# Fitting a minibinder to an archaeal adenylate kinase

The surface this minibinder covers, on a putative adenylate kinase from Archaea, has three parts: a helical stretch where acidic side chains surround a hydrophobic patch, a greasy segment near the C-terminus, and an exposed strand edge. The binder lays two helices over the first two and runs a short strand along the third.

The target sequence: MLVALTGTPGTGKSAVATLLQKKGYTVVRLHELAIQNGCIDGIDKKRNSQLIDMDKLHKYIKKNFTTNDLVFFEGHVAHLLKTMEKVIILRCHPKDLKKRLMKKKWNNQKIQENIDAETIDVILCEAVELHPKKNIFEIDTTKKTIEEVAASILKIAKKNFQPTKTYSIGLIDWSEEILEGFPS

The starting binder: PTEAQRERMPWIIERVRQILRREHPGWSEEKIDAVLDEFAVFLAPLFEEIFAAFSPNPDRRRVPLN

Every structure here is predicted, and every verdict on binding is computed from those models, not measured. Each mutant is compared with its parent, the best design so far. Swaps are always in the 66-residue binder, and because they come in pairs, the reasons offered are inferences.

## The first helix and the strand

The first mutant combines Arg8His and Pro64Asp. Arg8, in the first helix, forms a salt bridge with the target's Asp121 and rests against Cys125. Pro64, just past the strand, only grazes the target's Ser49 and His76. Against the parent, this variant wins on predicted affinity, and both swaps are kept.

His8 stays against the same residues and hydrogen-bonds to Asp121 and the Ile120 backbone. Asp64 hydrogen-bonds to the target's Ser49, meets Trp106 and pairs with Lys110. A compact polar ring and a well-placed acid could each contribute.

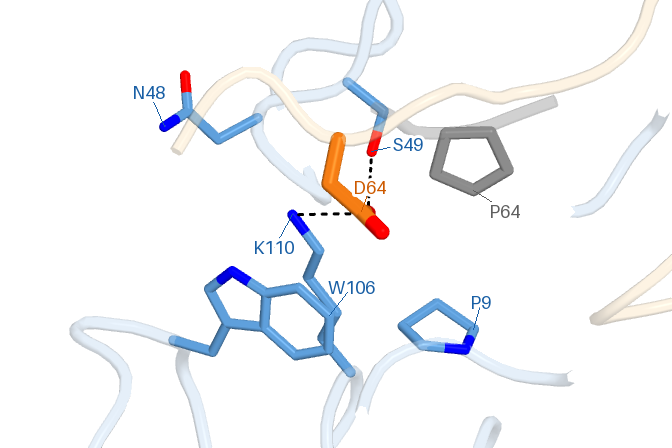
Pro64Asp beside the target's Ser49, Trp106 and Lys110, with the old binder laid onto the new pose, the old side chain gray, the new one orange and target residues blue. These views use one predicted model apiece and draw its polar contacts as dashes; the text follows the consensus of the predictions, so the two can differ.

Next come Asp59Asn and Arg61Tyr. Asp59, in the loop before the strand, shares a backbone hydrogen bond with the target's Met54. Arg61, on the strand, lies against the target's Met54, Val77 and Leu80 and forms a salt bridge with Glu126. When these swaps are modeled, the complex is stabilized, and this mutant becomes the parent.

Asn59 adds hydrogen bonds to the target's Asp53 and the backbone of its Asp55, acidic neighbors that probably suit an amide better than another acid. Tyr61 keeps arginine's hydrophobic contacts, adds the target's His76 and hydrogen-bonds to Glu126. A ring with a polar tip seems well matched to this mixed site.

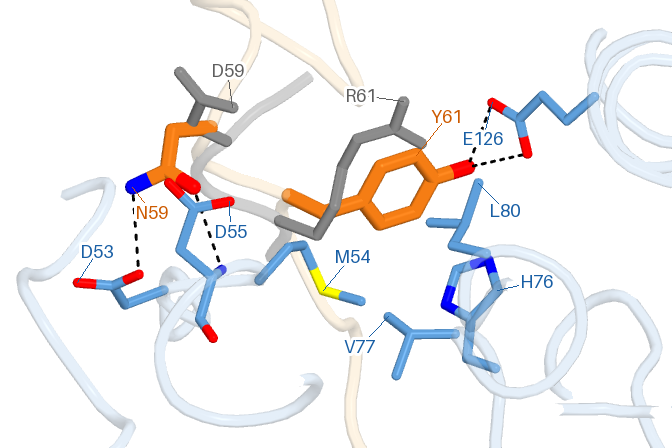
Arg61Tyr and Asp59Asn among the target's Asp53, Met54, Asp55, His76, Val77, Leu80 and Glu126.

His8Glu changes the ring bonded to the target's Asp121, while Val63Ile enlarges a strand residue touching the target's His31 and Ile52. The predicted effect on binding, judged against the parent, is a large reduction, so neither is kept.

Glu8 loses histidine's hydrogen bonds and puts a negative charge beside Asp121, making repulsion a likely cause. Ile63 keeps its neighbors and adds contact with the target's Gln50 and His76, though its own effect cannot be separated.

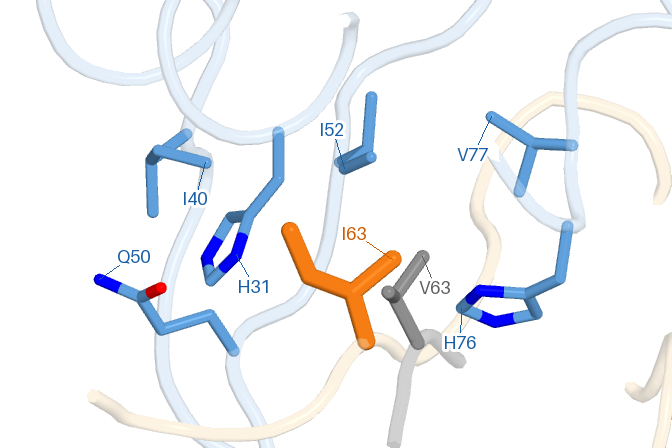
Val63Ile near the target's His31, Gln50, Ile52 and His76.

## The second helix

His8Gln is paired with Ile50Asn. His8 bonds to the target's Ile120 and Asp121, and Ile50, in the second helix, nestles among the target's Glu113, Asp116, Ala117 and Ile120. The prediction for this pair: a far worse binder. The parent stays.

Gln8 preserves histidine's hydrogen bonds, which points suspicion at Asn50. It touches Ile120 and Val122 but leaves Glu113, Asp116 and Ala117. A polar amide is probably poor cover for the hydrophobic surface around Ala117.

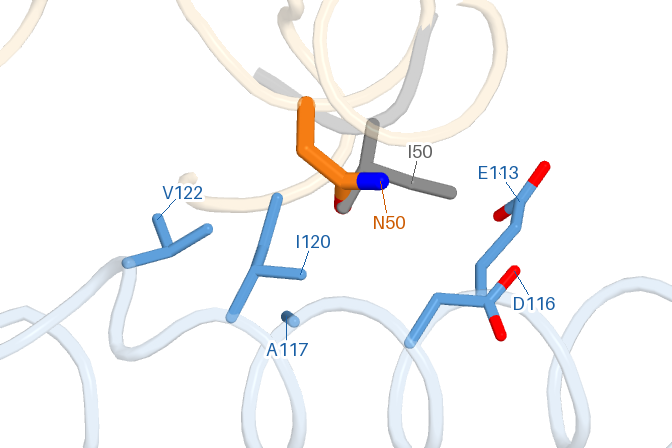
Ile50Asn with the target's Glu113, Asp116, Ala117, Ile120 and Val122.

Phe42Trp enlarges a second-helix ring lying on the target's Gly181, Phe182 and Pro183, and Pro56Glu replaces a loop residue touching the target's Leu51. Against the parent, this variant ties on predicted affinity and is not adopted.

Trp42 covers the same residues, while Glu56 finds no lasting partner. The larger ring appears to add little, and the proline contact may be dispensable.

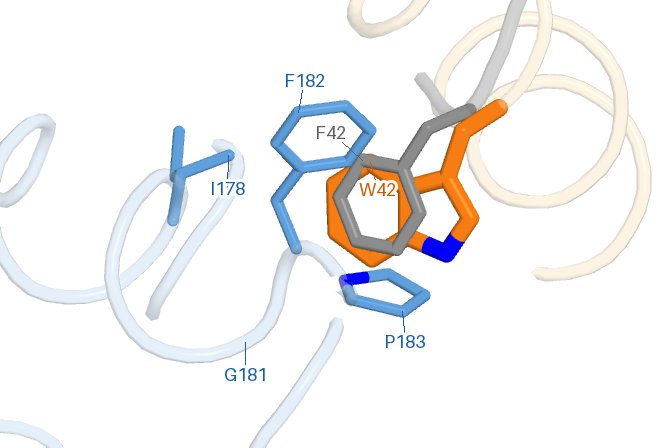
Phe42Trp against the target's Ile178, Gly181, Phe182 and Pro183.

## Around the edges of the site

Ala4Asn and Arg62Glu sit at opposite ends of the binder's chain. Ala4 touches the target's Cys125 and Glu129. Arg62, on the strand, stretches across the target's Asp44, Arg47, Ser49 and Leu51 and forms a salt bridge with Glu113. When the pair is modeled, the complex is strongly destabilized, and both swaps are dropped.

Asn4 hydrogen-bonds to Glu129 but leaves Cys125. Of arginine's partners, Glu62 retains only Ser49, and a new backbone bond to the target's His76 comes with the loss of the salt bridge. The binder's Tyr61 also lets go of Glu126. Reversing a charge between acidic target residues is a plausible cause.

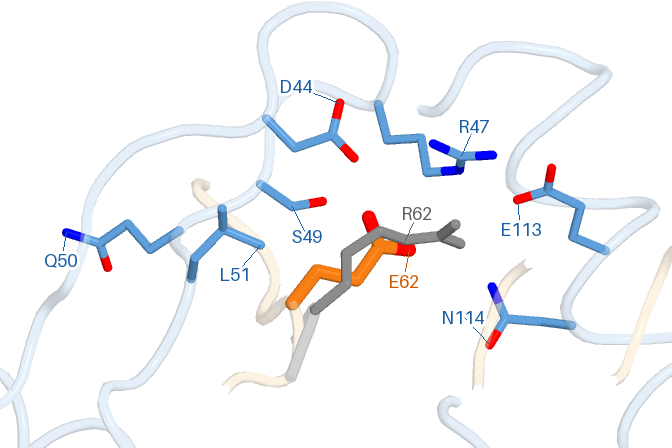
Arg62Glu amid the target's Asp44, Arg47, Ser49, Leu51 and Glu113.

Gln5Arg changes a first-helix residue with no consistent target contact, and Phe42Trp again replaces the ring on the target's C-terminal segment. The computed effect on binding is neutral, leaving the parent in place.

Arg5 finds no partner either. Trp42 now also reaches the target's Ile178, while the binder's Glu38 loses touch with Phe182. Both ties suggest that position 42 accepts either ring.

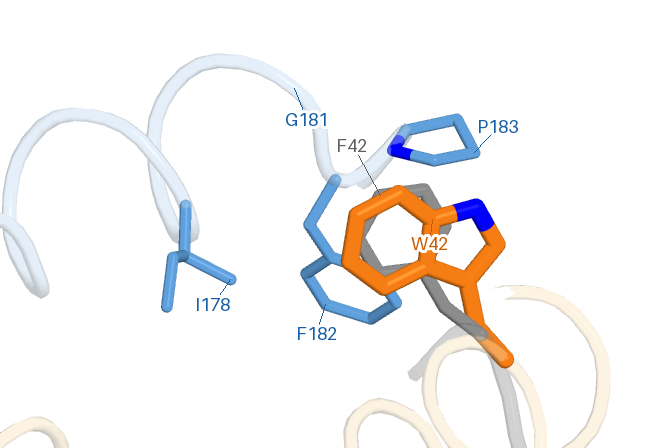
Phe42Trp beside the target's Ile178 and Gly181 through Pro183.

Gln5Arg returns with Leu65Ile. Gln5 is largely free of the target, and Leu65, in the binder's tail, leans on the target's His31. The prediction here: essentially no change in binding, so the parent remains.

Ile65 keeps the His31 contact. Arg5 this time forms a salt bridge with the target's Glu129, but the binder's Ala4 loses its backbone bond to that residue and its contact with Cys125. The new bridge may merely replace what is lost.

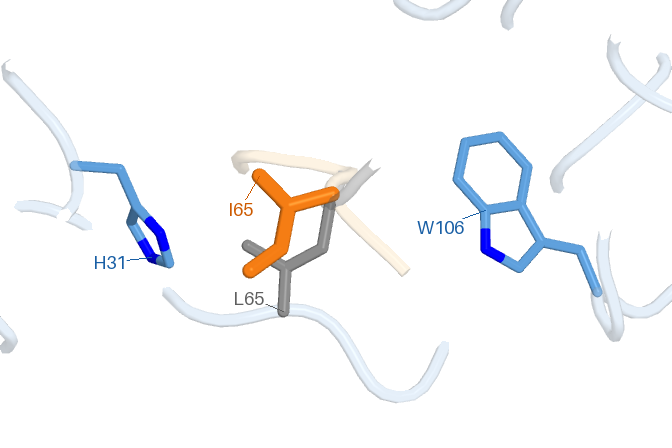
Leu65Ile with the target's His31 and Trp106.

## The hydrophobic patches and their charged neighbors

Ile12Ala shortens a first-helix side chain spanning the target's Ile120 and Ile178. Arg60Glu reverses a strand charge paired with the target's Asp41. Against the parent, this variant loses heavily on predicted affinity and is discarded.

Ala12 only brushes the target's Ser175, and Glu60 faces Asp41 with a like charge. The lost hydrophobic contact, the repulsion or both could explain the drop.

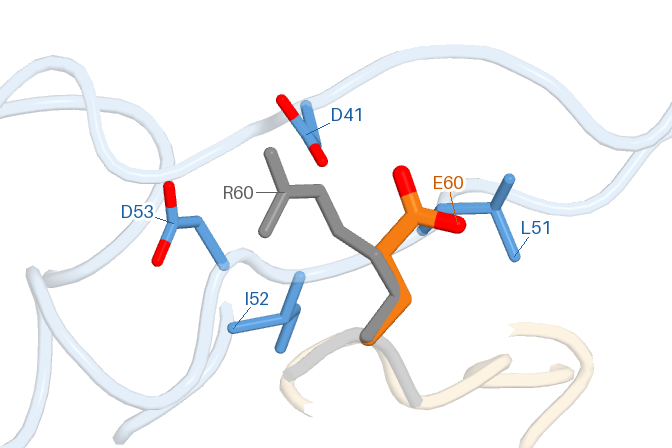
Arg60Glu near the target's Asp41, Leu51, Ile52 and Asp53.

Phe54Tyr adds a hydroxyl to a second-helix ring set among the target's His76, Glu113, Asn114 and Ala117. It comes with Leu65Ile, at the tail's contact with the target's His31. In the model, the complex is destabilized, and the parent is retained.

Tyr54 shifts from Glu113 and Asn114 toward Val122 and Ile123, and the binder's Asp64 loses a hydrogen bond to Asn114. Since Leu65Ile appears in an earlier tie, a poorly accommodated hydroxyl is the likelier cause, although here Ile65 also moves, onto the target's Asn48, Ser49 and Gln50.

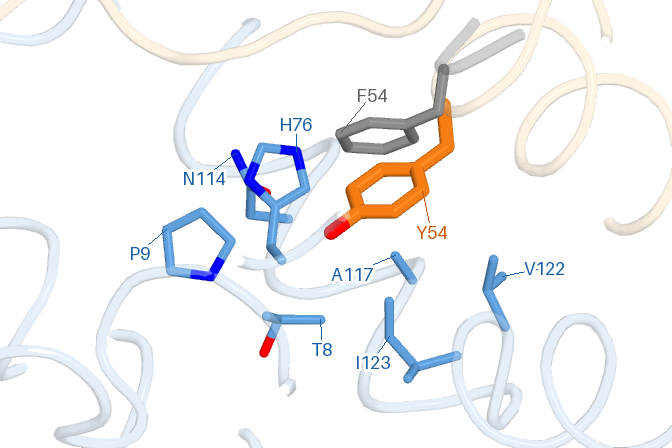
Phe54Tyr among the target's His76, Asn114, Ala117, Val122 and Ile123.

Arg22Lys and Arg62Thr each replace a salt-bridging arginine, one in the first helix facing the target's Glu176, the other on the strand facing Glu113. The predicted effect on binding is a reduction, and neither swap carries forward.

Lys22 keeps the charge but makes no dependable contact. Thr62 touches the target's Ser49 and bonds to His76 through its backbone, giving up Glu113 and its other neighbors. Arginine's reach may matter at either site.

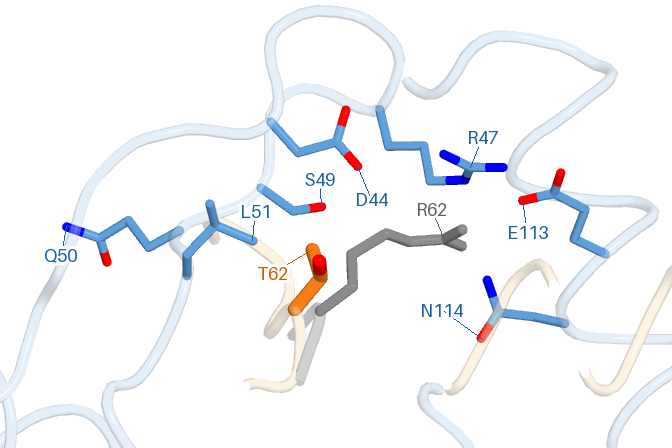
Arg62Thr with the target's Asp44, Arg47, Ser49, Leu51 and Glu113.

Phe39Ile replaces a second-helix ring resting on the target's Ile178, Leu179 and Phe182. Tyr61Arg restores the starting residue where tyrosine meets the target's Met54, His76, Val77, Leu80 and Glu126. The computed verdict: a far worse binder, which is set aside.

Ile39 holds only Phe182, and the binder's Val16 loses Leu179, suggesting a loosened hydrophobic cluster. Arg61 regains its salt bridge with Glu126 but loses His76, so both swaps may cost something.

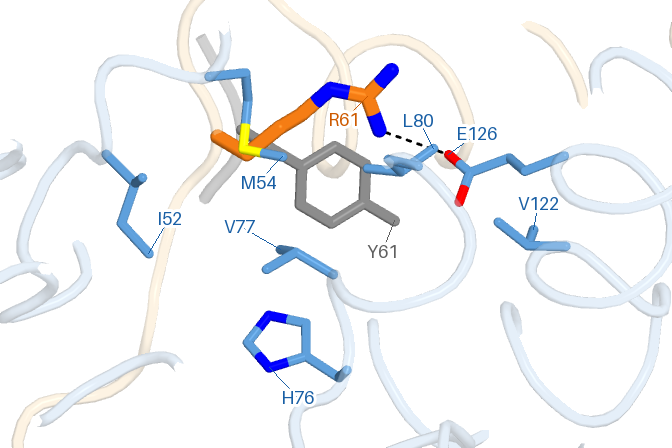
Tyr61Arg among the target's Met54, His76, Val77, Leu80 and Glu126.

Ile19Leu and Ile50Met change the shapes of hydrophobic side chains. Ile19, in the first helix, touches the target's Ser175, Glu176 and Leu179, and Ile50 covers the patch around the target's Ala117. Against the parent, this variant loses by a wide margin on predicted affinity and is not kept.

Leu19 gives up Ser175, and Met50 gives up Ala117. Isoleucine's branching near the backbone may fit better, but such modest contact changes do not fully explain so large a drop.

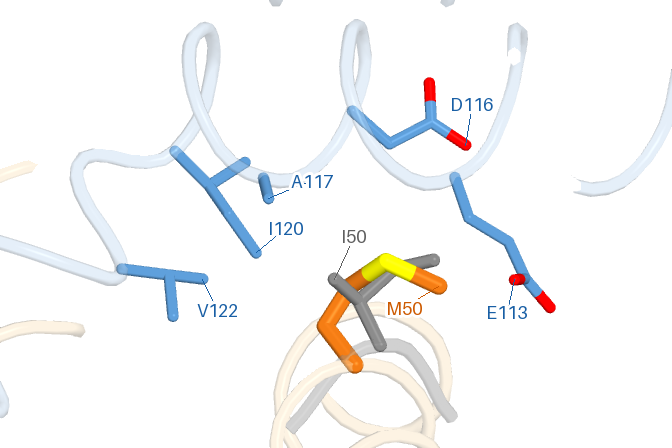
Ile50Met against the target's Glu113, Asp116, Ala117 and Ile120.

Ile50Leu alters the same contact with the target's Ala117, while Arg62Tyr replaces the arginine paired with Glu113. When these are modeled, the complex is greatly destabilized, and the parent stands.

Leu50 misses Ala117, as asparagine and methionine do. Tyr62 keeps arginine's other neighbors and hydrogen-bonds to the target's Asp44 and Arg47, yet, like glutamate and threonine, it lacks the salt bridge. These recurring losses suggest that shape matters at position 50 and charge at 62, though neither is tested alone.

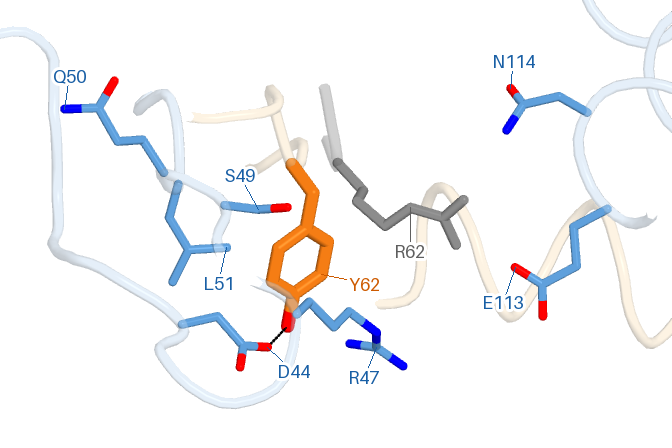
Arg62Tyr beside the target's Asp44, Arg47, Ser49, Leu51 and Glu113.

## The first helix and the loop before the strand

His8Lys and Ile12Gln lie a helical turn apart. His8 bonds to the target's Ile120 backbone and Asp121, and Ile12 touches Ile120 and Ile178. Their predicted effect on binding is a large reduction, so the parent is unchanged.

Lys8 turns toward the target's Glu129, and the binder's Thr2 and Ala4 lose contacts nearby. Gln12 takes over histidine's hydrogen bonds but abandons isoleucine's hydrophobic contacts. As with alanine at position 12, leaving that surface uncovered is probably costly.

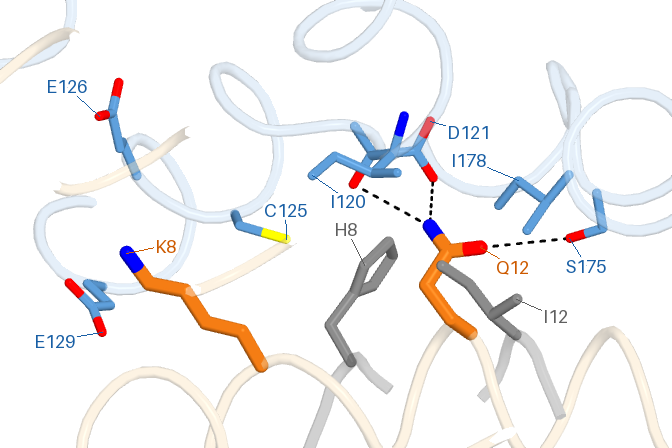
Ile12Gln and His8Lys with the target's Ile120, Asp121, Cys125, Glu129 and Ile178.

Ala4Met enlarges the residue beside the target's Cys125 and Glu129. Asn59Leu replaces the loop residue hydrogen-bonded to the target's Asp53, Met54 and Asp55. The prediction for this mutant: a much worse binder, and it is dropped.

Met4 keeps alanine's contacts and adds the target's Val128. Leu59 has no stable hold on the target, losing even the backbone bond to Met54. The loss of that polar network is the more likely explanation.

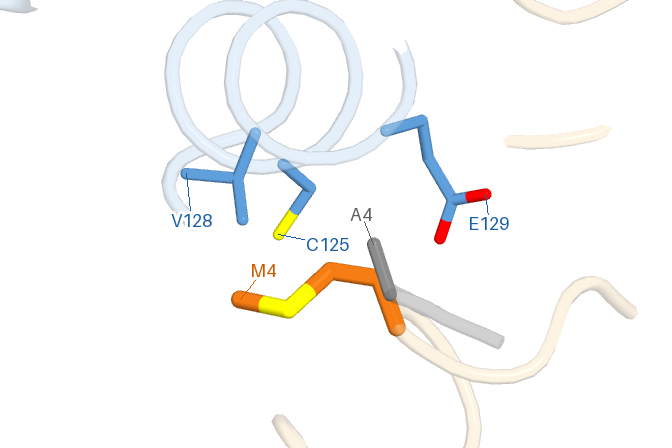
Ala4Met next to the target's Cys125, Val128 and Glu129.

## The whole interface

The best design overall is the second mutant, carrying Arg8His, Asp59Asn, Arg61Tyr and Pro64Asp. It is predicted to bind better than the start, and its interface is modeled with confidence.

Its sequence: PTEAQREHMPWIIERVRQILRREHPGWSEEKIDAVLDEFAVFLAPLFEEIFAAFSPNPNRYRVDLN

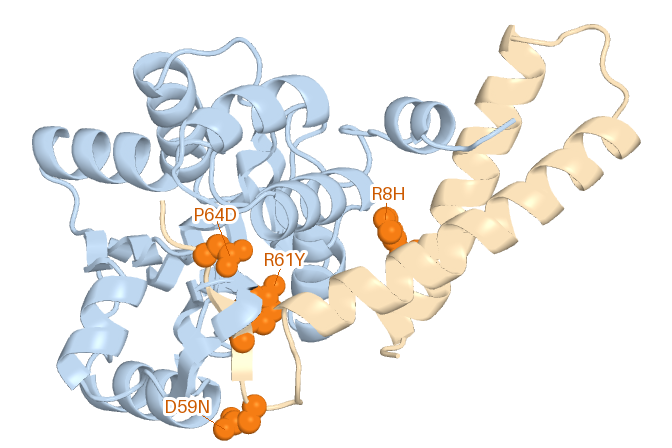
The final complex, with the target pale blue, the binder pale orange and the side chains that differ from the start as orange spheres.

On the binder's helices, the predictions favor closely fitting hydrophobic side chains: Ile12 between the target's Ile120 and Ile178, Ile50 and Phe54 over Ala117, and Ile19 and Phe39 on the C-terminal segment. Position 8 appears to suit a compact hydrogen-bonding residue such as histidine, facing the target's Asp121.

Along the binder's strand and its flanking loops, they favor an amide at 59, tyrosine at 61 and aspartate at 64, with arginines at 60 and 62 to meet the target's Asp41 and Glu113. Binder positions 5, 42, 56 and 65 seem more forgiving of the swaps tried.

With the caution that all of this comes from paired swaps, the predictions argue against acids at 8, 60 and 62, against small or polar residues at 12, and against a hydrophobic residue at 59. They also discourage adding a hydroxyl at 54 or replacing Ile50, even with something as similar as leucine.